# Reading a nanobody interface on a Pseudonocardia multi-ubiquitin domain

The surface this nanobody covers comprises an exposed strand, a neighbouring helix and the loop leaving that helix. It belongs to the target, a multi-ubiquitin domain-containing protein from Pseudonocardia, of which the sequence here may be a single domain. Every structure and binding outcome below is computed rather than measured.

Target: MTDVSNRKPRQVHFTLDGRKLVTDASRMPAAAILRLGGLDPAGYDLKQVRPGHREPIGYADTDEVAISNGDKFVSVRQTATVA

Starting nanobody: QVQLVESGGGLVQAGGSLRLSCAASGYTSSILVMGWFRQAPGKEREGVAAMDLTGGYKLYADSVKGRFTISRDKGKNTVYLQMDSLKPEDTATYYCAALIGGGSAFGYSHWGQGTQVTVSS

Predicted starting complex, target first:
């Protein structure tokens, strides 16, 4: 039986666009991941690449994204109407 | 207009600690993220730590995990970088930067002047 009362806060590692990153949060909004990566959520979408899957998971800005060690995220520039 | 002022750099022996501060002033309500970058001579500028001011979420480069901690003053747009267990490879000019809402989609638009951190062996 695991006793979680003695666990130290842990950091998880992931990648965004190939950049190796570390956070102490196991969940955060997709928009926060983009902003922390230096990307405006108004112009980018967050997607998650999964081993063994052809299609990445797409996230809406307000979706709470679970982050586990080794997760791979990519940003995709939106094809919004150009003014 | 947003202005960023760093302080706290210096010379320290390996294994030591420093605390950097970055104070933001001006139109600070537009700031979405405040972050720390560093650049050593002959190297590209790299991101070190960032804090999303909307939700308080934090991000670190893998090279500083477990050693550096970003934090902020409640109610102020001042962020800190606590740097522990410093190594000679941490020697660099450290810059504070801000991501502004409605600005460039490709990165941080406002930068401080930089503060030197030198870690001797």
């Amino acid at each position: 039986m695991t006793d979680v009362s003695n666990r130290k806060p842990r950091q998880v590692h992931f990648t965004l666009d190939g950049r190796k990153l570390v956070t102490d949060a196991s969940r955060m909004p997709a928009a926060a991941i983009l902003r922390l990566g230096g990307l405006d959520p108004a112009g980018y979408d967050l997607k998650q690449v999964r081993p063994g899957h052809r299609e990445p998971i797409g996230y809406a800005d307000t979706d709470e994204v679970a982050i586990s060690n080794g997760d791979k995220f990519v940003s995709v520039r939106q094809t919004a109407t150009v003014a | 207009q947003v202005q960023l002022v760093e302080s706290g750099g210096g010379l320290v022996q390996a294994g030591g600690s420093l605390r950097l501060s970055c104070a933001a002033s001006g139109y600070t309500s537009s700031i979405l993220v405040m972050g720390w970058f560093r650049q050593a001579p002959g190297k590209e500028r790299e991101g070190v730590a960032a804090m999303d001011l909307t939700g308080g979420y934090k991000l670190y480069a893998d090279s500083v995990k477990g050693r550096f901690t970003i934090s902020r003053d409640k109610g102020k747009n001042t962020v800190y970088l606590q740097m522990d267990s410093l190594k000679p490879e941490d020697t660099a000019t450290y810059y504070c930067a801000a991501l502004i809402g409605g600005g460039s989609a490709f990165g941080y638009s406002h930068w401080g002047q930089g503060t030197q951190v030198t870690v001797s062996s």

Numbering is sequential along each chain, with no antibody scheme. Initially, the binder's CDR2 lies against the target's helix and M28 and P29, while the adjoining framework pairs with the strand at target V22. CDR1 touches target R35, and CDR3 reaches the loop at target G38. Mutations are always in the binder, and each mutant is made from and compared with the template, the best design so far.

## 1. Position 52

Per the model, D to Y at position 52 probably lowers affinity for the target. This CDR2 aspartate forms a salt bridge with target R35 and rests on L36. Tyrosine hydrogen-bonds to R35 and covers A32 and L36, and binder D62 gains a backbone bond to target K20. Those contacts apparently cannot replace the charge pairing.

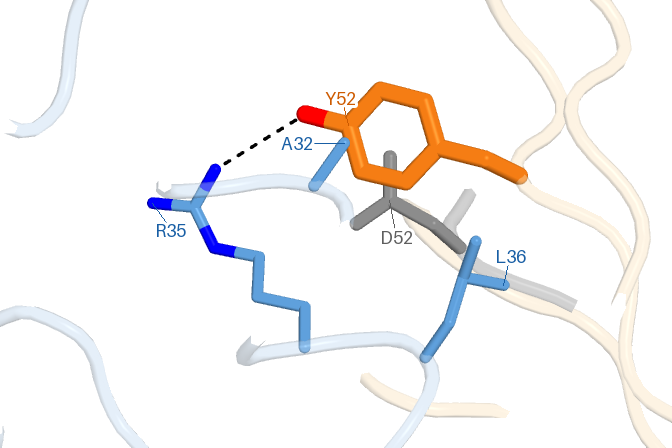
D to Y at position 52 beside target A32, R35 and L36, with the old side chain gray, the new one orange and target residues blue. In every panel, a dashed line is a polar contact in that particular model; the text counts only contacts that most of the models share.

## 2. Position 57

Should the binder carry Y to V at position 57, its predicted affinity will fall sharply. The CDR2 tyrosine lies across target M28, P29 and A32, a nonpolar patch suited to a broad ring. The mutant cannot be placed reliably, perhaps because valine is too short to span that patch.

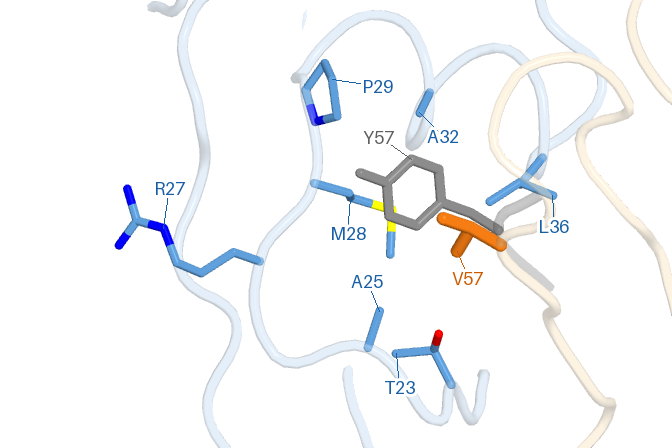
Y to V at position 57, with target M28, P29 and A32.

## 3. Positions 57, 106 and 107

Were the binder to take on Y to W at position 57, F to G at position 106 and G to Y at position 107, the expected result would be weaker binding. Tryptophan keeps the tyrosine's partners and hydrogen-bonds to the backbone of target R27, and binder D62 again bonds to target K20. CDR3, however, loses the packing of F106 against target Y44 and R77 and the backbone bond from G107 to target G38. Those losses may be responsible, but no mutation is isolated.

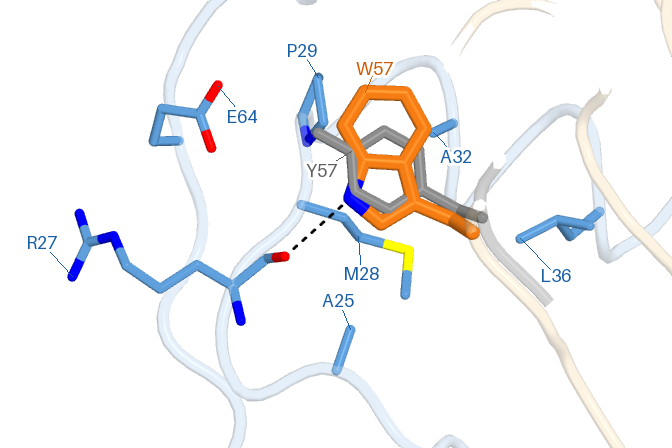
Y to W at position 57, near target R27, M28, P29 and A32.

## 4. Position 57

Scoring Y to G at position 57 suggests much poorer binding. Glycine leaves no side chain to cover target M28, P29 and A32, and no dependable complex emerges. Together with valine, this implies that the ring is an anchor.

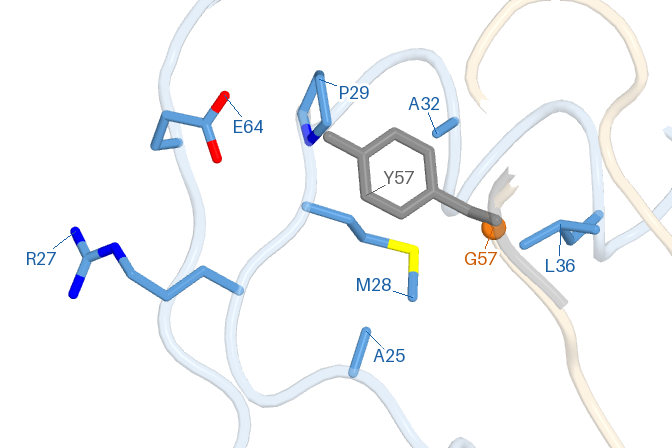
Y to G at position 57, facing target M28, P29 and A32.

## 5. Position 59

With L to N at position 59, predicted binding roughly holds. The CDR2 leucine sits among target F14, L21 and L36, between strand and helix. Similar in size, asparagine keeps L21 and L36 and trades F14 for a hydrogen bond to the L36 backbone, which may compensate. Nearby packing shifts, with binder L32 moving from target R35 to D40. The template keeps leucine.

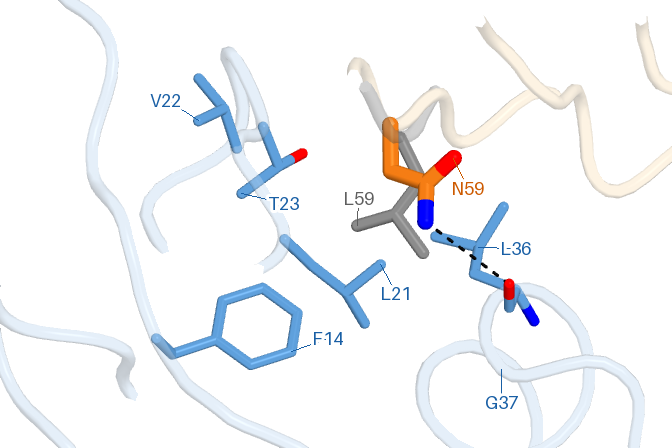
L to N at position 59, among target F14, L21 and L36.

## 6. Positions 33, 52 and 57

Judged against the template, the mutant with V to Q at position 33, D to Y at position 52 and Y to V at position 57 has a far looser predicted hold. It replaces CDR1's V33, which leans on target R35, along with the salt bridge and the ring. Its placement is uncertain. Valine at 57 did as much alone, so we learn little about glutamine.

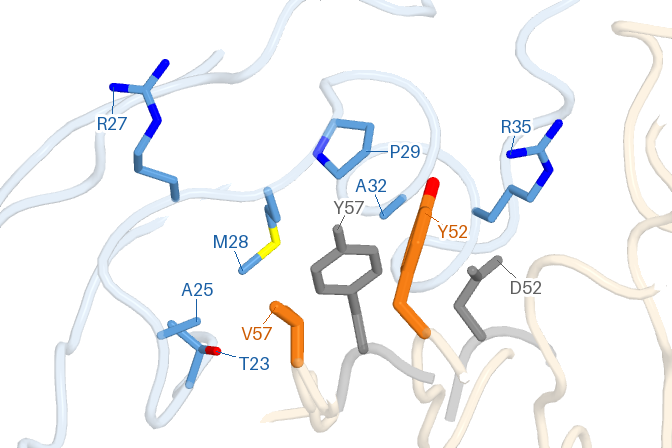
Y to V at position 57 and D to Y at position 52, with target M28, P29, A32 and R35.

## 7. Position 57

Per the model, Y to F at position 57 probably boosts affinity. Without its hydroxyl, the ring stays on target M28 and P29 and exchanges A32 for A25. Binder Y60 now packs against target V22, while binder D62 leaves V22 and makes a backbone bond to K20. Keeping the ring while extending the strand pairing may explain the gain. This mutant becomes the template.

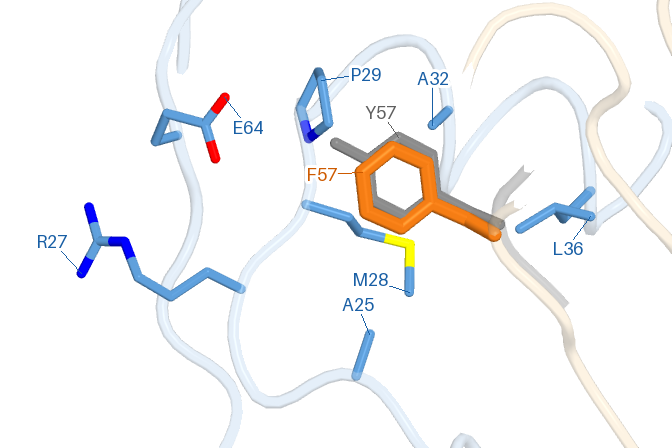
Y to F at position 57, against target A25, M28 and P29.

## 8. Positions 52, 57 and 99

Should the binder carry D to E at position 52, F to N at position 57 and L to E at position 99, its computed affinity will drop steeply. Glutamate at 52 keeps the charge but makes no lasting contact, suggesting that reach matters. Asparagine retains only target M28, and CDR3's E99 touches target R35, as leucine did, without a salt bridge. Losing both bridge and ring is a plausible cause, though the effects cannot be separated.

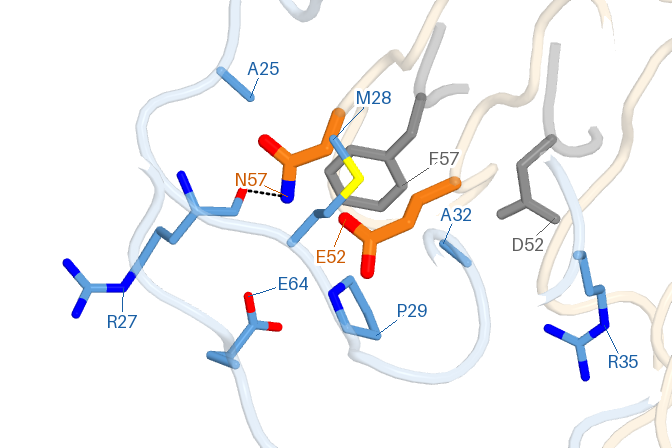
F to N at position 57 and D to E at position 52, with target M28, P29 and R35.

## 9. Position 57

Were the binder to take on F to R at position 57, the result would be a large predicted loss of binding. Arginine reaches target M28 but gives up A25 and P29, and binder G66 loses its backbone bond to target Q11. A long, flexible, charged chain seems a poor substitute for a flat ring.

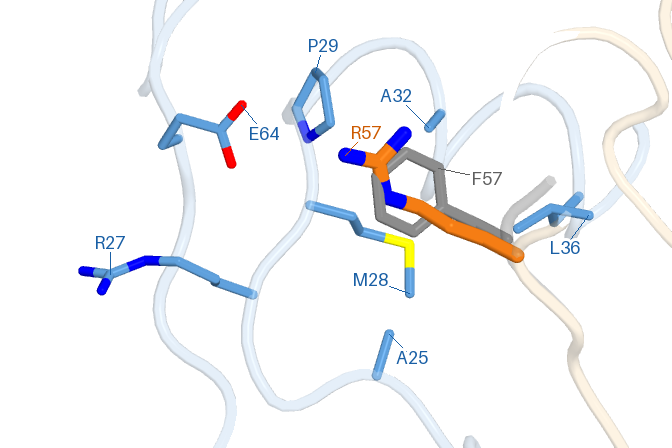
F to R at position 57, near target A25, M28 and P29.

## 10. Position 59

Scoring L to Y at position 59 suggests far poorer binding. Tyrosine keeps target L21 and L36 but loses F14. Asparagine lost F14 harmlessly, so bulk is the likelier problem. Consistent with a ring pushing the framework away, binder Y60 stops packing on target V22, and binder D62 and G66 lose their bonds to target K20 and Q11.

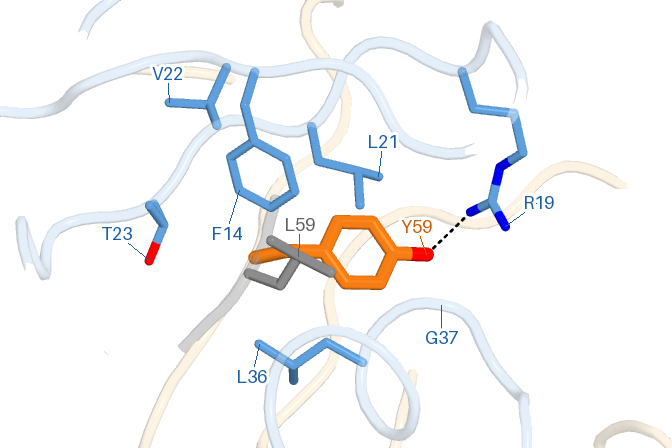
L to Y at position 59, among target F14, L21 and L36.

## 11. Positions 50, 58 and 59

With A to Y at position 50, K to H at position 58 and L to Y at position 59, predicted binding worsens greatly. In the template's CDR2, A50 grazes target L36 and K58 makes a backbone bond to target T23. The mutant has no convincing placement. Crowding near L36 is plausible, but tyrosine at 59 was very costly alone, so the other mutations remain unjudged.

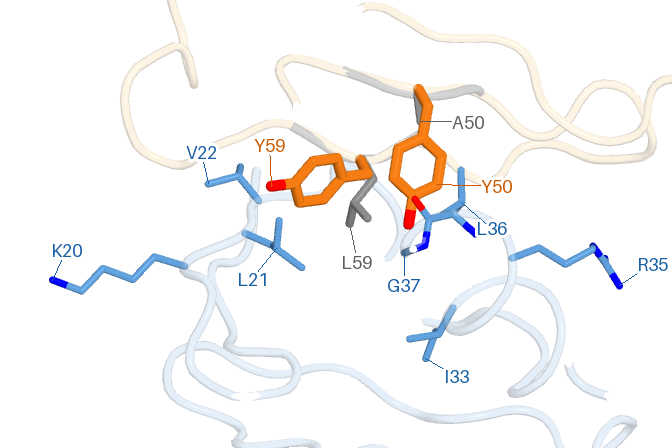
L to Y at position 59 and A to Y at position 50, laid onto the earlier pose near target L21, V22 and L36.

## 12. Position 50

Judged against the template, the mutant with A to W at position 50 has a much looser modelled grip. Alanine's slight contact with target L36 could mean spare room, but with tryptophan the complex is no longer well defined. The gap is probably too small for an indole.

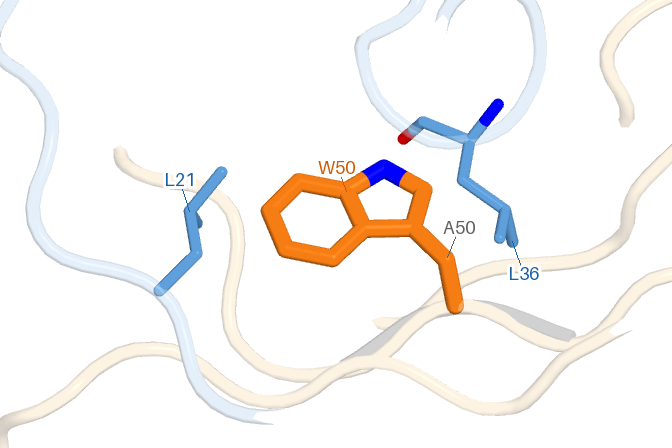
A to W at position 50, laid onto the earlier pose beside target L21 and L36.

## 13. Position 100

Per the model, I to V at position 100 probably leaves affinity about the same. Neither side chain at this CDR3 position engages the target consistently, so trimming a carbon would be expected to matter little. Binder F106 picks up target Y44 without evident benefit, and the template stands.

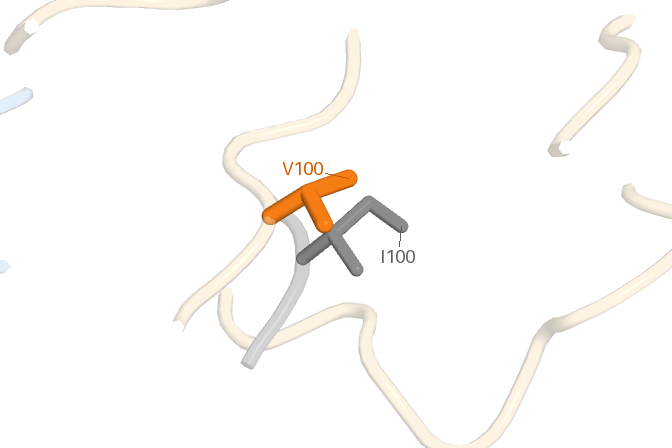
I to V at position 100, with no target residue close enough to draw.

## 14. Positions 57, 100 and 102

Should the binder carry F to Y at position 57, I to L at position 100 and G to R at position 102, its predicted affinity will rise. Tyrosine keeps target A25, M28 and P29 and regains A32. L100 stays clear of the target, while R102 brushes target D40, which glycine did not. Their opposite charges might help, although no salt bridge appears. No single mutation can take the credit, and all three enter the template.

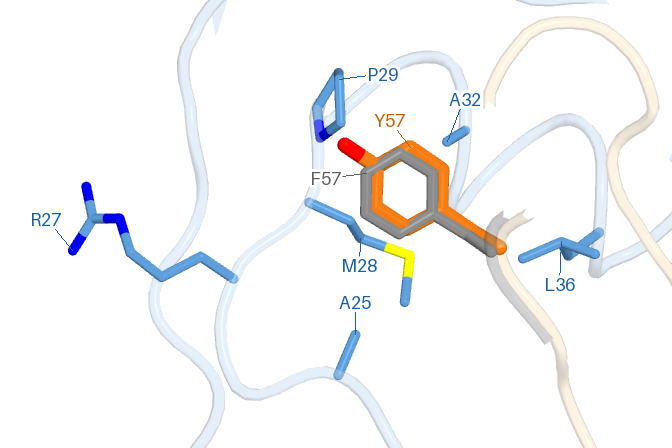
F to Y at position 57, over target A25, M28, P29 and A32.

## 15. Position 108

Were the binder to take on Y to L at position 108, the modelled result would be weaker binding. This CDR3 tyrosine only skims target R35, L36 and G38, and leucine loses even that. The ring may contribute more than its light contacts imply, perhaps by supporting the loop.

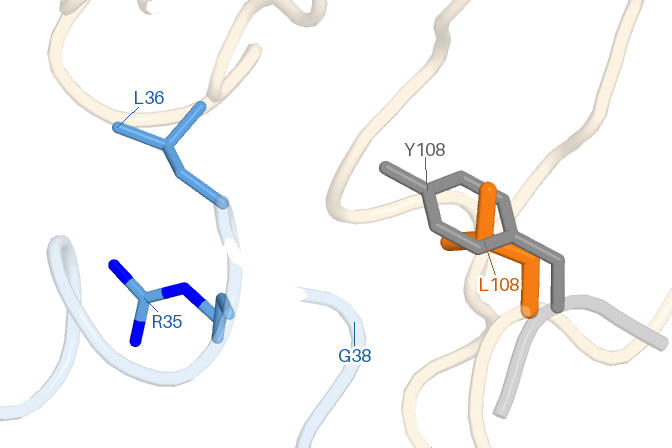
Y to L at position 108, near target R35, L36 and G38.

## 16. Positions 52, 59 and 106

Scoring D to Y at position 52, L to F at position 59 and F to V at position 106 suggests much poorer binding, with no trustworthy arrangement of the chains. By now binder F106 only grazes target G38. The likelier causes are the lost salt bridge to target R35 and another ring wedged between strand and helix.

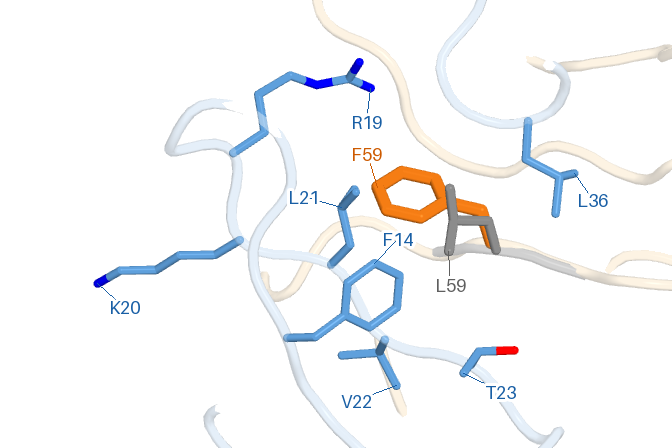
L to F at position 59, laid onto the earlier pose among target F14, L21 and L36.

## 17. Positions 33, 103 and 106

With V to L at position 33, G to S at position 103 and F to K at position 106, computed binding worsens severely. L33 adds target L36 to the contact with R35, and K106 skims target G38 as phenylalanine did. Serine loses the backbone bond from G103 to target D40. Glycine may permit a loop shape that serine disfavors, but the contacts alone hardly explain so large a drop.

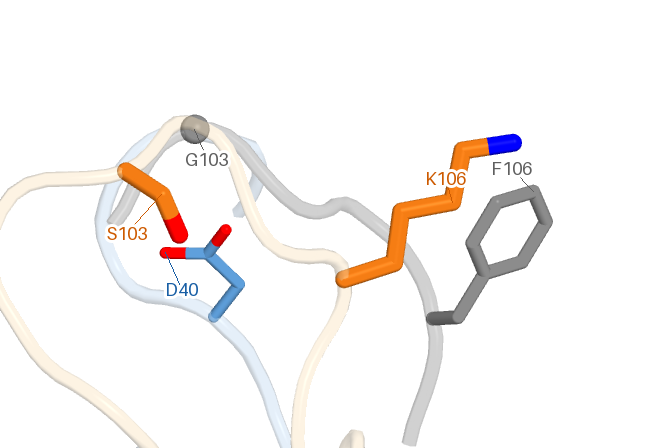
F to K at position 106 and G to S at position 103, with target D40.

## 18. Position 108

Judged against the template, the mutant with Y to F at position 108 has a firmer predicted hold. Where tyrosine skimmed target R35, L36 and G38, phenylalanine settles against G38. Given leucine's result, the site seems to prefer a flat ring, which can lie close to a glycine backbone and may fit better without a hydroxyl. This mutation is kept.

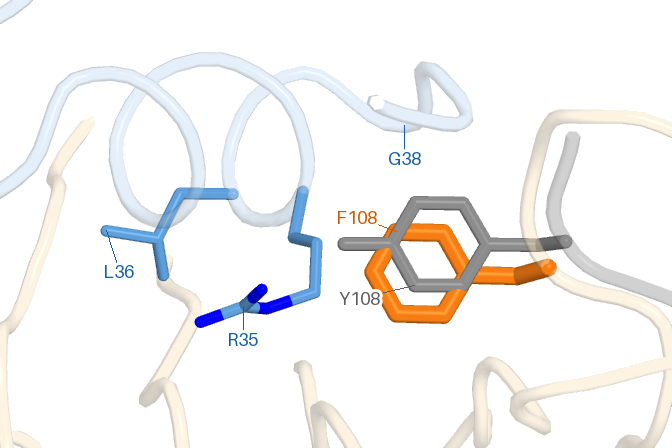
Y to F at position 108, beside target R35, L36 and G38.

## What this target wants from a binder

The mutant with F108 is the best overall, with a confidently modelled interface and far better predicted binding than the start. Position 57 has returned to tyrosine, so the net changes all lie in CDR3: L100, R102 and F108.

Final nanobody: QVQLVESGGGLVQAGGSLRLSCAASGYTSSILVMGWFRQAPGKEREGVAAMDLTGGYKLYADSVKGRFTISRDKGKNTVYLQMDSLKPEDTATYYCAALLGRGSAFGFSHWGQGTQVTVSS

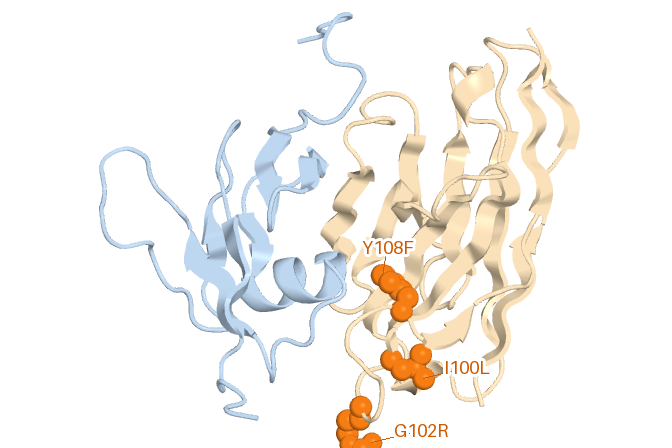
The final complex, with the target pale blue, the binder pale orange and side chains that differ from the start as orange spheres.

The predictions favor aspartate at binder position 52 to pair with target R35, and tyrosine or phenylalanine at 57 to cover target M28 and P29. Position 59 suits a medium-sized side chain against target L36, either leucine or asparagine, and 50 is best left small. At 108, phenylalanine against target G38 is preferred. L100 and R102 belong to the best design, though their separate value is unknown.

Backbone hydrogen bonds complete the modelled interface, joining binder K58, Y60, D62, G66 and G107 to target T23, V22, K20, Q11 and G38, respectively. The predictions argue against removing the salt bridge, replacing the ring at 57 or 108 with a nonaromatic residue, or forcing a ring into 50 or 59. More tentatively, they favor leaving the glycines at 103 and 107 in place.